Client: Which surface does the binder cover on this bacterial HicB-like antitoxin domain?

Consultant: Mostly a helical face, where charged side chains surround a few hydrophobic ones, along with the neighbouring strand and loops.

Client: The target sequence is: MKSRKISKKVRSYTAFFERNTNGSYTVTVPSLPGLVTEGKDIEDARLMAEEAVKCYLDGMVKDHEVIPEETETAQIRITVKA

The starting antibody Fv is: VH: EVQLVQSGAEVKKPGASVKVSCKASGYTYTSSFFYWVRQAPGQGLEWIGEISTQYGVPNFNEKFKSRATLTVDTSTSTAYLELSSLRSEDTAVYYCARGLYFLYWGQGTLVTVSS VL: DIQMTQSPSSLSASVGDRVTITCKASQNIDDALAWFQQKPGKAPKGLIYSASRLESGVPSRFSGSGSGTDFTLTISSLQPEDFATYYCQQYSWTSTTFGQGTKVEIK

Folding the sequences together gives this model.
């Protein structure tokens, strides 16, 4: 395991925040499948997501999995008649 | 509501080991950590380490790495801290916590190490 | 390792006083700072996170400010229940560490 002091690597992932009816936020990270967390407001949710990402990546390292790099992303609204 | 309930007080002799448990309820997210902190009598707070809830990956304060073992039982939502080769300096209240900024704390477990 | 230094180590104050406690980080931690209150025999209780955001249920007389390396906890009008020891905590990515604590005592 690499020392975080010697070979610190910063990783960034796009997170999606969805406001719930009670004002809390549900957070997902598409590049990290299955990661879901929640915070009581947007700042709490950001911190919950940081913790969740750290936890998820530590698990991938333990399992000797390749940590994904996020490719370019776009958000596009699709409208259909249903 | 989130609750962290720890095991009861322990009295140990130098050289022994102690295992403290922390059972969590009301916290539903699996990509998170149990954090462990201790406080010697009249002293400040000292971070021991952390372990992920789902993945069981520990991170340690280097001071404790050679003597501390962190485990988690996901089926019971219970984390364990085991500290070996105990010395009198290890007498402290041991706390578990959850949340990156330690929003939730257990009630503490007093571990007394005396001859 | 990020060292956190609190000032003062202790202070005496009266009910109604404005109390200011500082916390200095040995390197930049942005706003990754929390403040805790601890009473004798009890677990610490969170007051402030992200340097300035008040925890739910914490009275508005508590406030936090600062970023980078210099942080302040202020109690605008001290109440009897505020006599306690206060700790800062940094939670930047690489580690977590606590300040040594500030004891607020009745004058």
């Amino acid at each position: 395991m690499k020392s975080r002091k010697i070979s610190k690597k910063v990783r960034s992932y796009t997170a999606f925040f969805e406001r719930n009816t009670n004002g809390s936020y549900t957070v997902t990270v598409p590049s990290l499948p299955g990661l879901v967390t929640e915070g009581k407001d947007i700042e709490d949710a950001r911190l919950m997501a940081e913790e969740a990402v750290k936890c998820y990546l530590d698990g991938m390292v333990k399992d000797h999995e390749v940590i994904p790099e996020e490719t370019e992303t776009a958000q596009i609204r699709i409208t259909v008649k249903a | 509501e989130v609750q962290l309930v720890q095991s009861g007080a322990e009295v140990k002799k130098p050289g022994a080991s102690v295992k403290v448990s922390c059972k969590a309820s009301g916290y539903t997210y699996t990509s998170s950590f149990f954090y462990w902190v201790r406080q010697a009598p009249g002293q400040g707070l000292e971070w021991i380490g952390e372990i992920s809830t789902q993945y069981g990956v520990p991170n340690f304060n280097e001071k404790f790495k050679s003597r501390a073992t962190l485990t988690v039982d996901t089926s019971t939502s219970t984390a364990y801290l085991e500290l070996s080769s105990l010395r009198s300096e290890d007498t402290a209240v041991y706390y578990c916590a959850r949340g990156l900024y330690f929003l939730y704390w257990g009630q503490g477990t007093l571990v007394t190490v005396s001859s | 390792d990020i060292q956190m230094t609190q000032s003062p180590s202790s202070l005496s104050a009266s009910v109604g006083d404005r109390v200011t406690i500082t916390c200095k980080a040995s390197q930049n931690i942005d706003d990754a700072l929390a403040w805790f209150q601890q009473k004798p025999g009890k677990a610490p209780k969170g007051l402030i996170y992200s340097a300035s955001r008040l925890e739910s249920g914490v009275p508005s007389r508590f406030s936090g400010s600062g970023s980078g390396t210099d942080f302040t906890l202020t109690i605008s009008s001290l109440q009897p229940e505020d006599f306690a020891t206060y700790y800062c905590q940094q939670y930047s990515w690489t580690s977590t560490t606590f300040g040594q604590g500030t004891k607020v005592e009745i004058k």

Consultant: Numbering is sequential along each chain. All structures and outcomes here are computed, not measured, with each effect coming from a comparison of predicted interfaces. Each variant is judged against the best design so far, the reference.

Client: What does heavy-chain Gly99 to Ala do in CDR-H3?

Consultant: It is predicted to be neutral, so the reference stays. Either residue only grazes target Glu51. Heavy-chain Leu100 loses its backbone hydrogen bond to Glu51 but packs on target Glu50, and heavy-chain Glu62 gains a salt bridge with target Lys5. These shifts may cancel out.

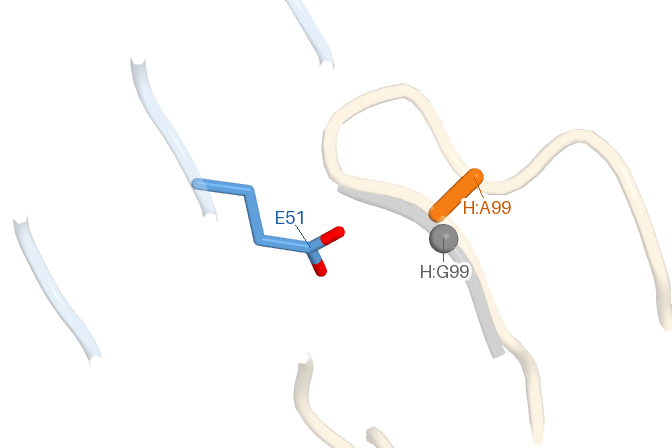
Heavy-chain Gly99 to Ala beside target Glu51, with old side chains gray, new ones orange and target residues blue. Throughout, dashed lines are the polar contacts of just the one model drawn; only those that persist from model to model count as bonds in the text.

Client: And heavy-chain Ser52 to Asp with light-chain Ser50 to Ile?

Consultant: That variant ranks far lower, with no reliable binding arrangement. Light-chain Ser50 hydrogen-bonds to target Glu43, which isoleucine's side chain cannot do. Heavy-chain Ser52 brushes target Cys55, and aspartate would bring negative charge near target Asp58. Either change could be responsible.

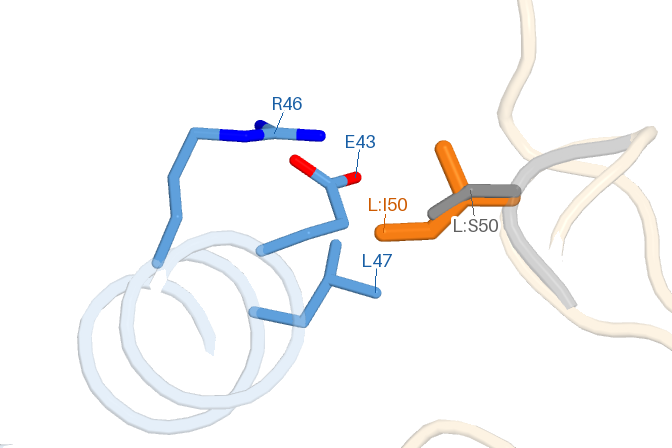
Light-chain Ser50 to Ile, overlaid on the reference pose, with target Glu43, Arg46 and Leu47.

Client: How about heavy-chain Tyr55 to Pro in CDR-H2?

Consultant: Predicted affinity is much lower, and the model cannot place the antibody confidently. The tyrosine lies against target Cys55, Tyr56 and Gly59 and makes a backbone hydrogen bond to Lys62. Proline probably sacrifices that packing and constrains the loop.

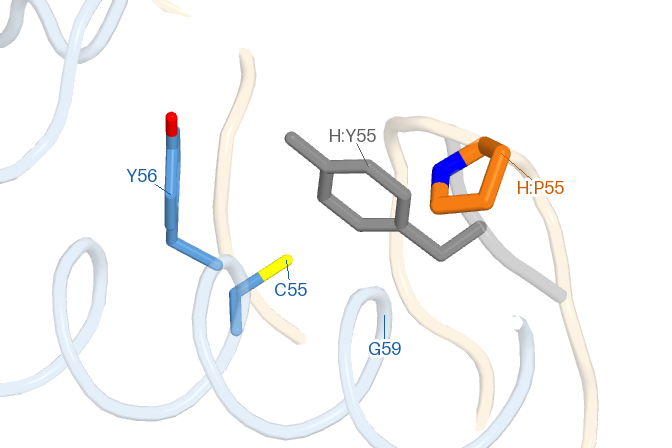
Heavy-chain Tyr55 to Pro near target Cys55, Tyr56 and Gly59.

Client: What about heavy-chain Ser32 to Phe in CDR-H1?

Consultant: The predicted effect is strongly negative, leaving no dependable complex. Serine sits at the fringe of target Glu51 and Cys55. A large nonpolar ring may fit poorly beside that carboxylate.

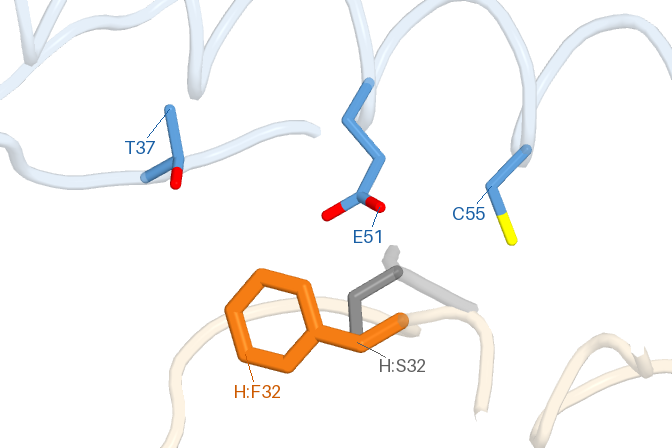
Heavy-chain Ser32 to Phe with target Thr37, Glu51 and Cys55.

Client: How does heavy-chain Tyr101 to Arg fare in CDR-H3?

Consultant: It ranks higher and becomes the reference. The tyrosine's hydrogen bond to target Asp44 becomes a salt bridge, and packing on Leu47 persists. That pairing plausibly outweighs having target Lys40's positive charge nearby. Light-chain Tyr49 and Tyr91 also gain packing on target Glu43 and Leu47 respectively, and light-chain Ser56 hydrogen-bonds to Lys40.

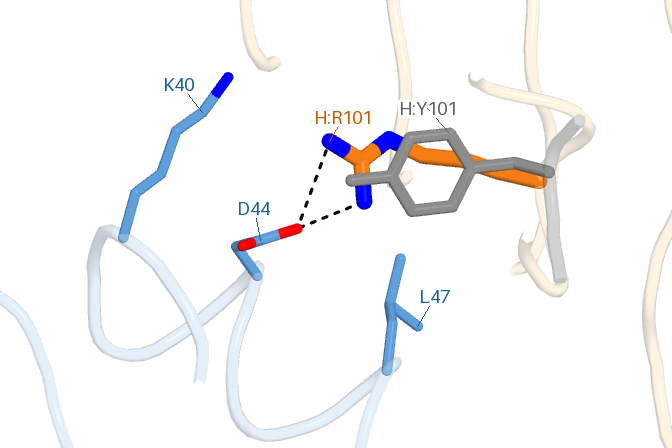
Heavy-chain Tyr101 to Arg among target Lys40, Asp44 and Leu47.

Client: Then heavy-chain Phe33 to Thr in CDR-H1?

Consultant: This is expected to reduce affinity sharply, and the docking becomes uncertain. The ring spans target Glu51, Lys54 and Cys55, and threonine is probably too short to cover that stretch of helix.

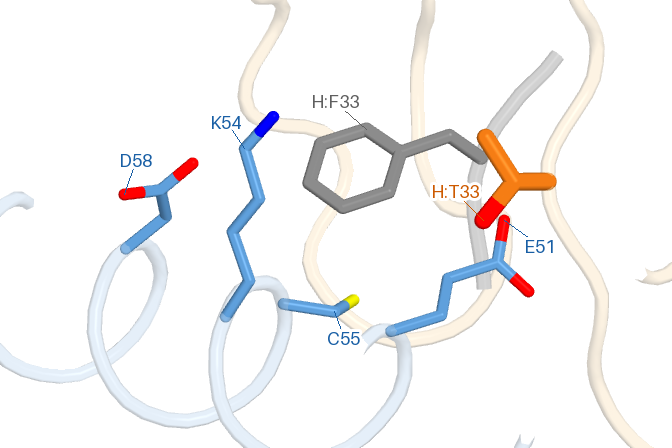
Heavy-chain Phe33 to Thr, overlaid on the reference pose, with target Glu51, Lys54, Cys55 and Asp58.

Client: And nearby, heavy-chain Tyr35 to Ile?

Consultant: It is predicted to be highly deleterious, with no trustworthy placement. Tyrosine both packs against target Glu51 and hydrogen-bonds to it. Isoleucine lacks the reach and the hydroxyl, which may leave that charge poorly satisfied.

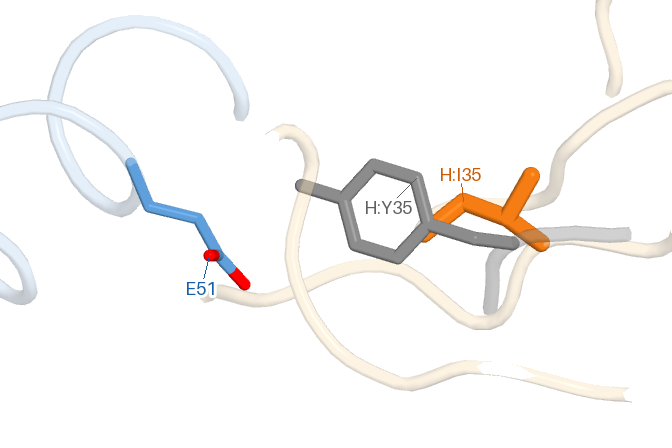
Heavy-chain Tyr35 to Ile beside target Glu51.

Client: Suppose heavy-chain Tyr27 to Phe comes with heavy-chain Tyr55 to Glu?

Consultant: The pair ranks far lower and yields no convincing complex. Tyr27, in CDR-H1, only skims target Met48 and Glu51. Glutamate at 55 replaces a packed ring with negative charge near target Asp58. That seems the likelier cause, though the changes aren't separated.

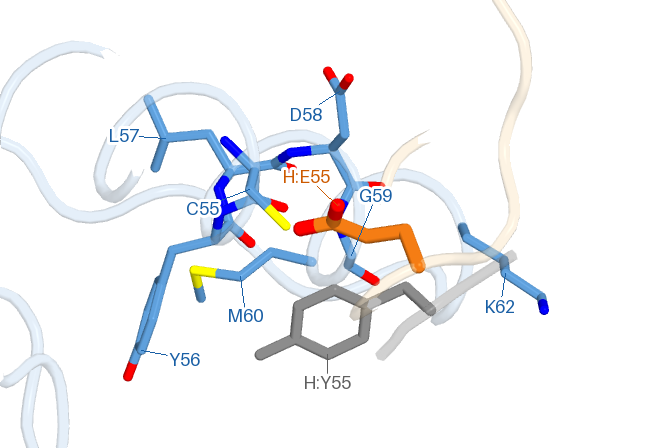
Heavy-chain Tyr55 to Glu, overlaid on the reference pose, with target Cys55, Tyr56, Asp58, Gly59 and Lys62.

Client: What happens with heavy-chain Phe33 to Tyr?

Consultant: Predicted affinity is higher, making this the new reference. The ring still covers target Glu51, Lys54 and Cys55, and the residue now hydrogen-bonds to Asp58 and the backbone of Lys54 and Cys55. The hydroxyl appears to add polar anchoring at no cost in packing.

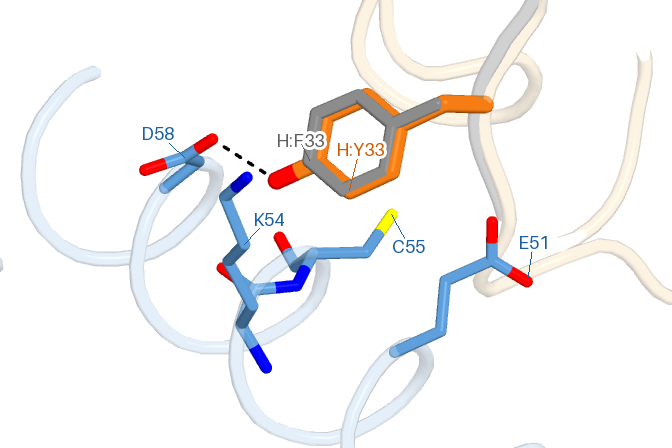
Heavy-chain Phe33 to Tyr against target Glu51, Lys54, Cys55 and Asp58.

Client: On the light chain, how do Ser50 to Lys and Trp93 to Tyr do together?

Consultant: Their predicted effect is negative. In CDR-L2, lysine gives up serine's hydrogen bond to target Glu43 and sits near the like charge of Arg46, which loses its salt bridge with light-chain Asp31. In CDR-L3, Trp93 rests on target Val10 in the reference, whereas tyrosine finds no lasting contact. Both could contribute.

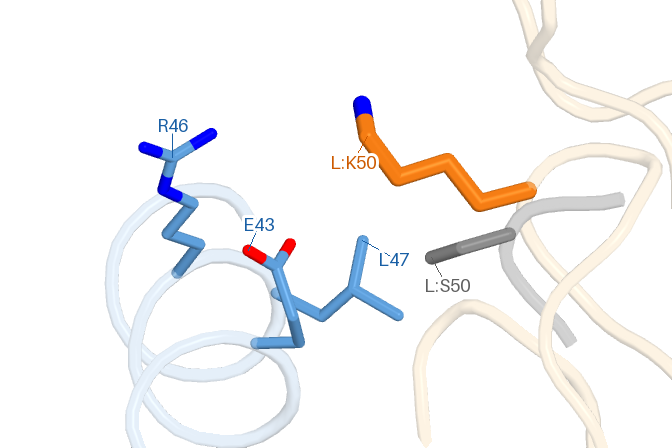
Light-chain Ser50 to Lys with target Glu43, Arg46 and Leu47.

Client: What of heavy-chain Ser52 to Thr in CDR-H2?

Consultant: It ranks lower. Threonine packs on target Cys55, which serine hardly reaches, so the contacts don't explain the decline.

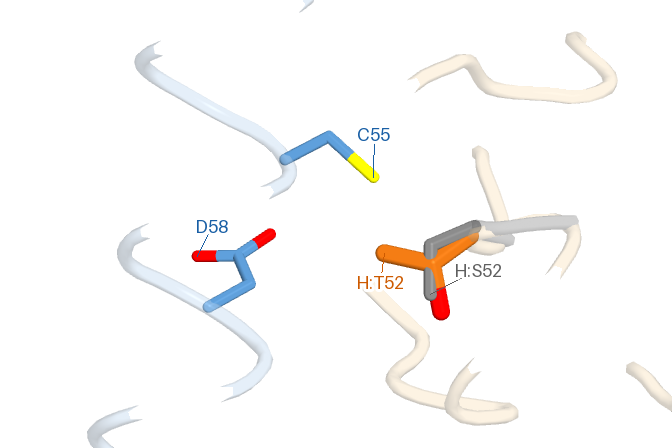
Heavy-chain Ser52 to Thr near target Cys55 and Asp58.

Client: And heavy-chain Tyr55 to Met with heavy-chain Gly99 to Tyr?

Consultant: Predicted affinity is far lower, and the binding mode is unresolved. Flexible methionine may not reproduce the ring's fit on target Cys55 and Gly59. Position 99 accepts alanine, but tyrosine could crowd target Glu51. The blame can't be apportioned.

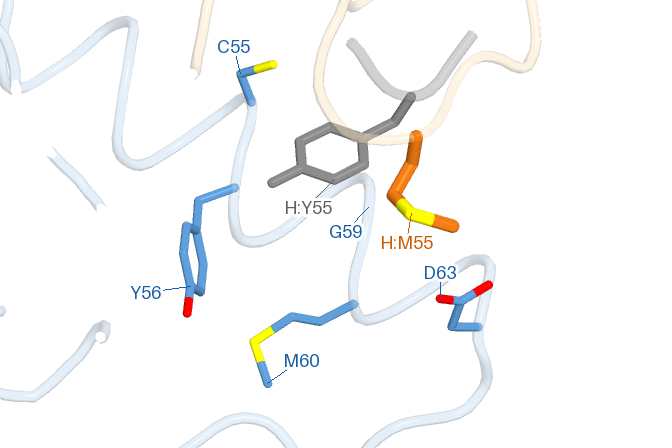
Heavy-chain Tyr55 to Met with target Cys55, Tyr56, Gly59, Met60 and Asp63.

Client: What about heavy-chain Ser31 to Thr plus heavy-chain Ser32 to His?

Consultant: The ranking is essentially unchanged, so the reference stays. Histidine hydrogen-bonds to target Thr37 and Glu51 and packs on Met48, Glu51 and Ala52, suggesting that position 32 can hold a ring if it is polar. However, Thr31 keeps target Ala52 but loses Cys55, and heavy-chain Tyr33 loses its bonds to the target backbone, perhaps offsetting the gains.

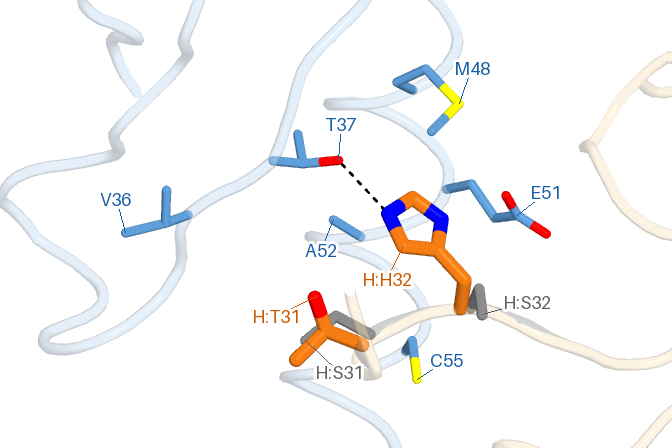
Heavy-chain Ser31 to Thr and Ser32 to His with target Thr37, Met48, Glu51, Ala52 and Cys55.

Client: How about heavy-chain Ser31 to Tyr with heavy-chain Pro58 to Ser?

Consultant: This variant is expected to enhance affinity and becomes the reference. Tyr31 retains serine's contacts with target Ala52 and Cys55 and extends to Leu35 and Tyr56, a hydrophobic patch suited to a ring. Heavy-chain Tyr27 gains a hydrogen bond to target Glu51, and light-chain Ser50 gains one to Arg46. Position 58, in CDR-H2, makes no stable contact either way, but could influence loop shape, so Tyr31 can't take sole credit.

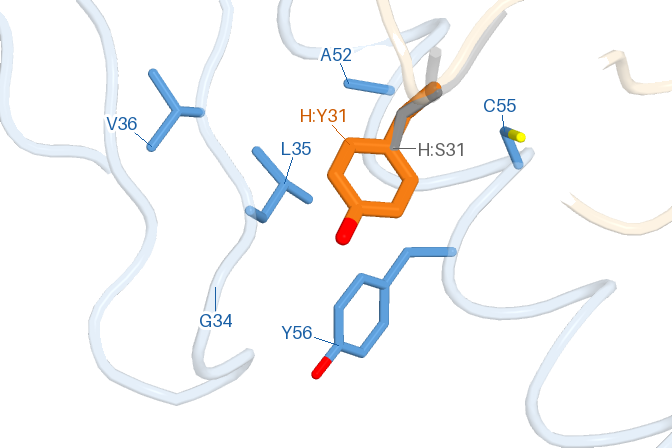
Heavy-chain Ser31 to Tyr among target Leu35, Ala52, Cys55 and Tyr56.

Client: What does light-chain Tyr91 to Ile do in CDR-L3?

Consultant: It is predicted to be deleterious. Tyrosine packs on target Leu47, while the shorter isoleucine makes no persistent contact. A new backbone hydrogen bond between light-chain Trp93 and target Lys54 apparently doesn't compensate.

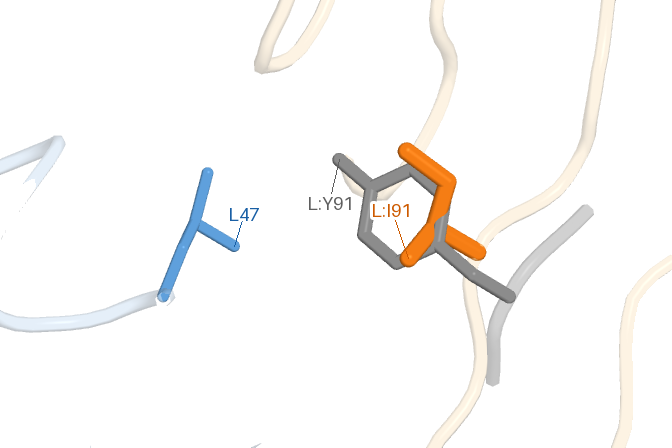
Light-chain Tyr91 to Ile beside target Leu47.

Client: And heavy-chain Glu50 to Pro in CDR-H2?

Consultant: It ranks far lower. Glutamate forms a salt bridge with target Lys54, despite lying near Asp58. Proline loses that bridge, and heavy-chain Asn59 loses its hydrogen bond to Asp58. Both the missing charge and a distorted backbone may matter.

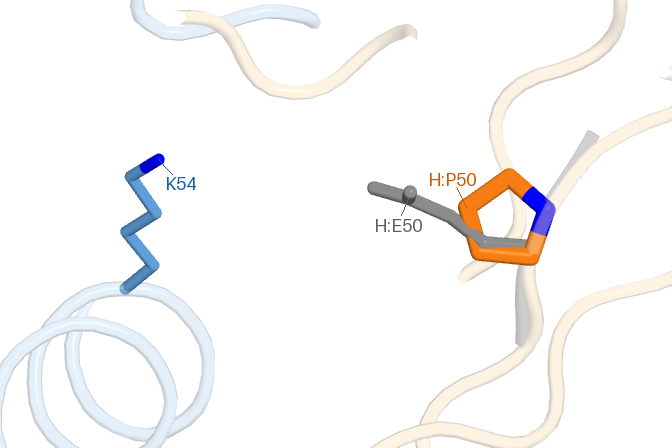
Heavy-chain Glu50 to Pro beside target Lys54.

Client: Which design is best overall?

Consultant: The one carrying heavy-chain Ser31 to Tyr, Phe33 to Tyr, Pro58 to Ser and Tyr101 to Arg. It ranks far higher than the start, with a confidently predicted interface. Its sequence is: VH: EVQLVQSGAEVKKPGASVKVSCKASGYTYTYSYFYWVRQAPGQGLEWIGEISTQYGVSNFNEKFKSRATLTVDTSTSTAYLELSSLRSEDTAVYYCARGLRFLYWGQGTLVTVSS VL: DIQMTQSPSSLSASVGDRVTITCKASQNIDDALAWFQQKPGKAPKGLIYSASRLESGVPSRFSGSGSGTDFTLTISSLQPEDFATYYCQQYSWTSTTFGQGTKVEIK

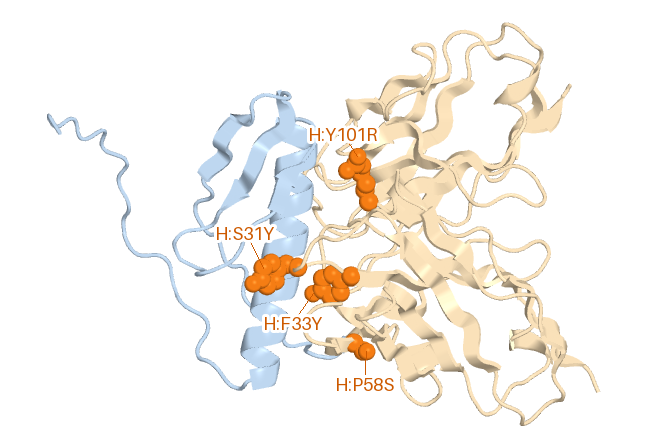
The final complex, with the target pale blue, the binder pale orange and side chains that differ from the start as orange spheres.

Client: So what does this target want from a binder?

Consultant: The predictions favor aromatic rings along the helix, with polar groups matched to its charges. On the heavy chain, that means Tyr33 across target Glu51 to Asp58, Tyr35 bonding to Glu51, Tyr55 on Cys55 and Gly59, and probably Tyr31 reaching Leu35 and Tyr56. Heavy-chain Glu50 pairs with target Lys54, and heavy-chain Arg101 with Asp44. On the light chain, they favor Tyr91 against target Leu47 and, less certainly, a small polar Ser50 by Glu43 and Arg46.

They disfavor shrinking those rings, proline at heavy-chain 50 or 55, phenylalanine at heavy-chain 32 and threonine at heavy-chain 52. Extra contacts alone don't ensure higher predicted affinity, particularly when existing hydrogen bonds are lost.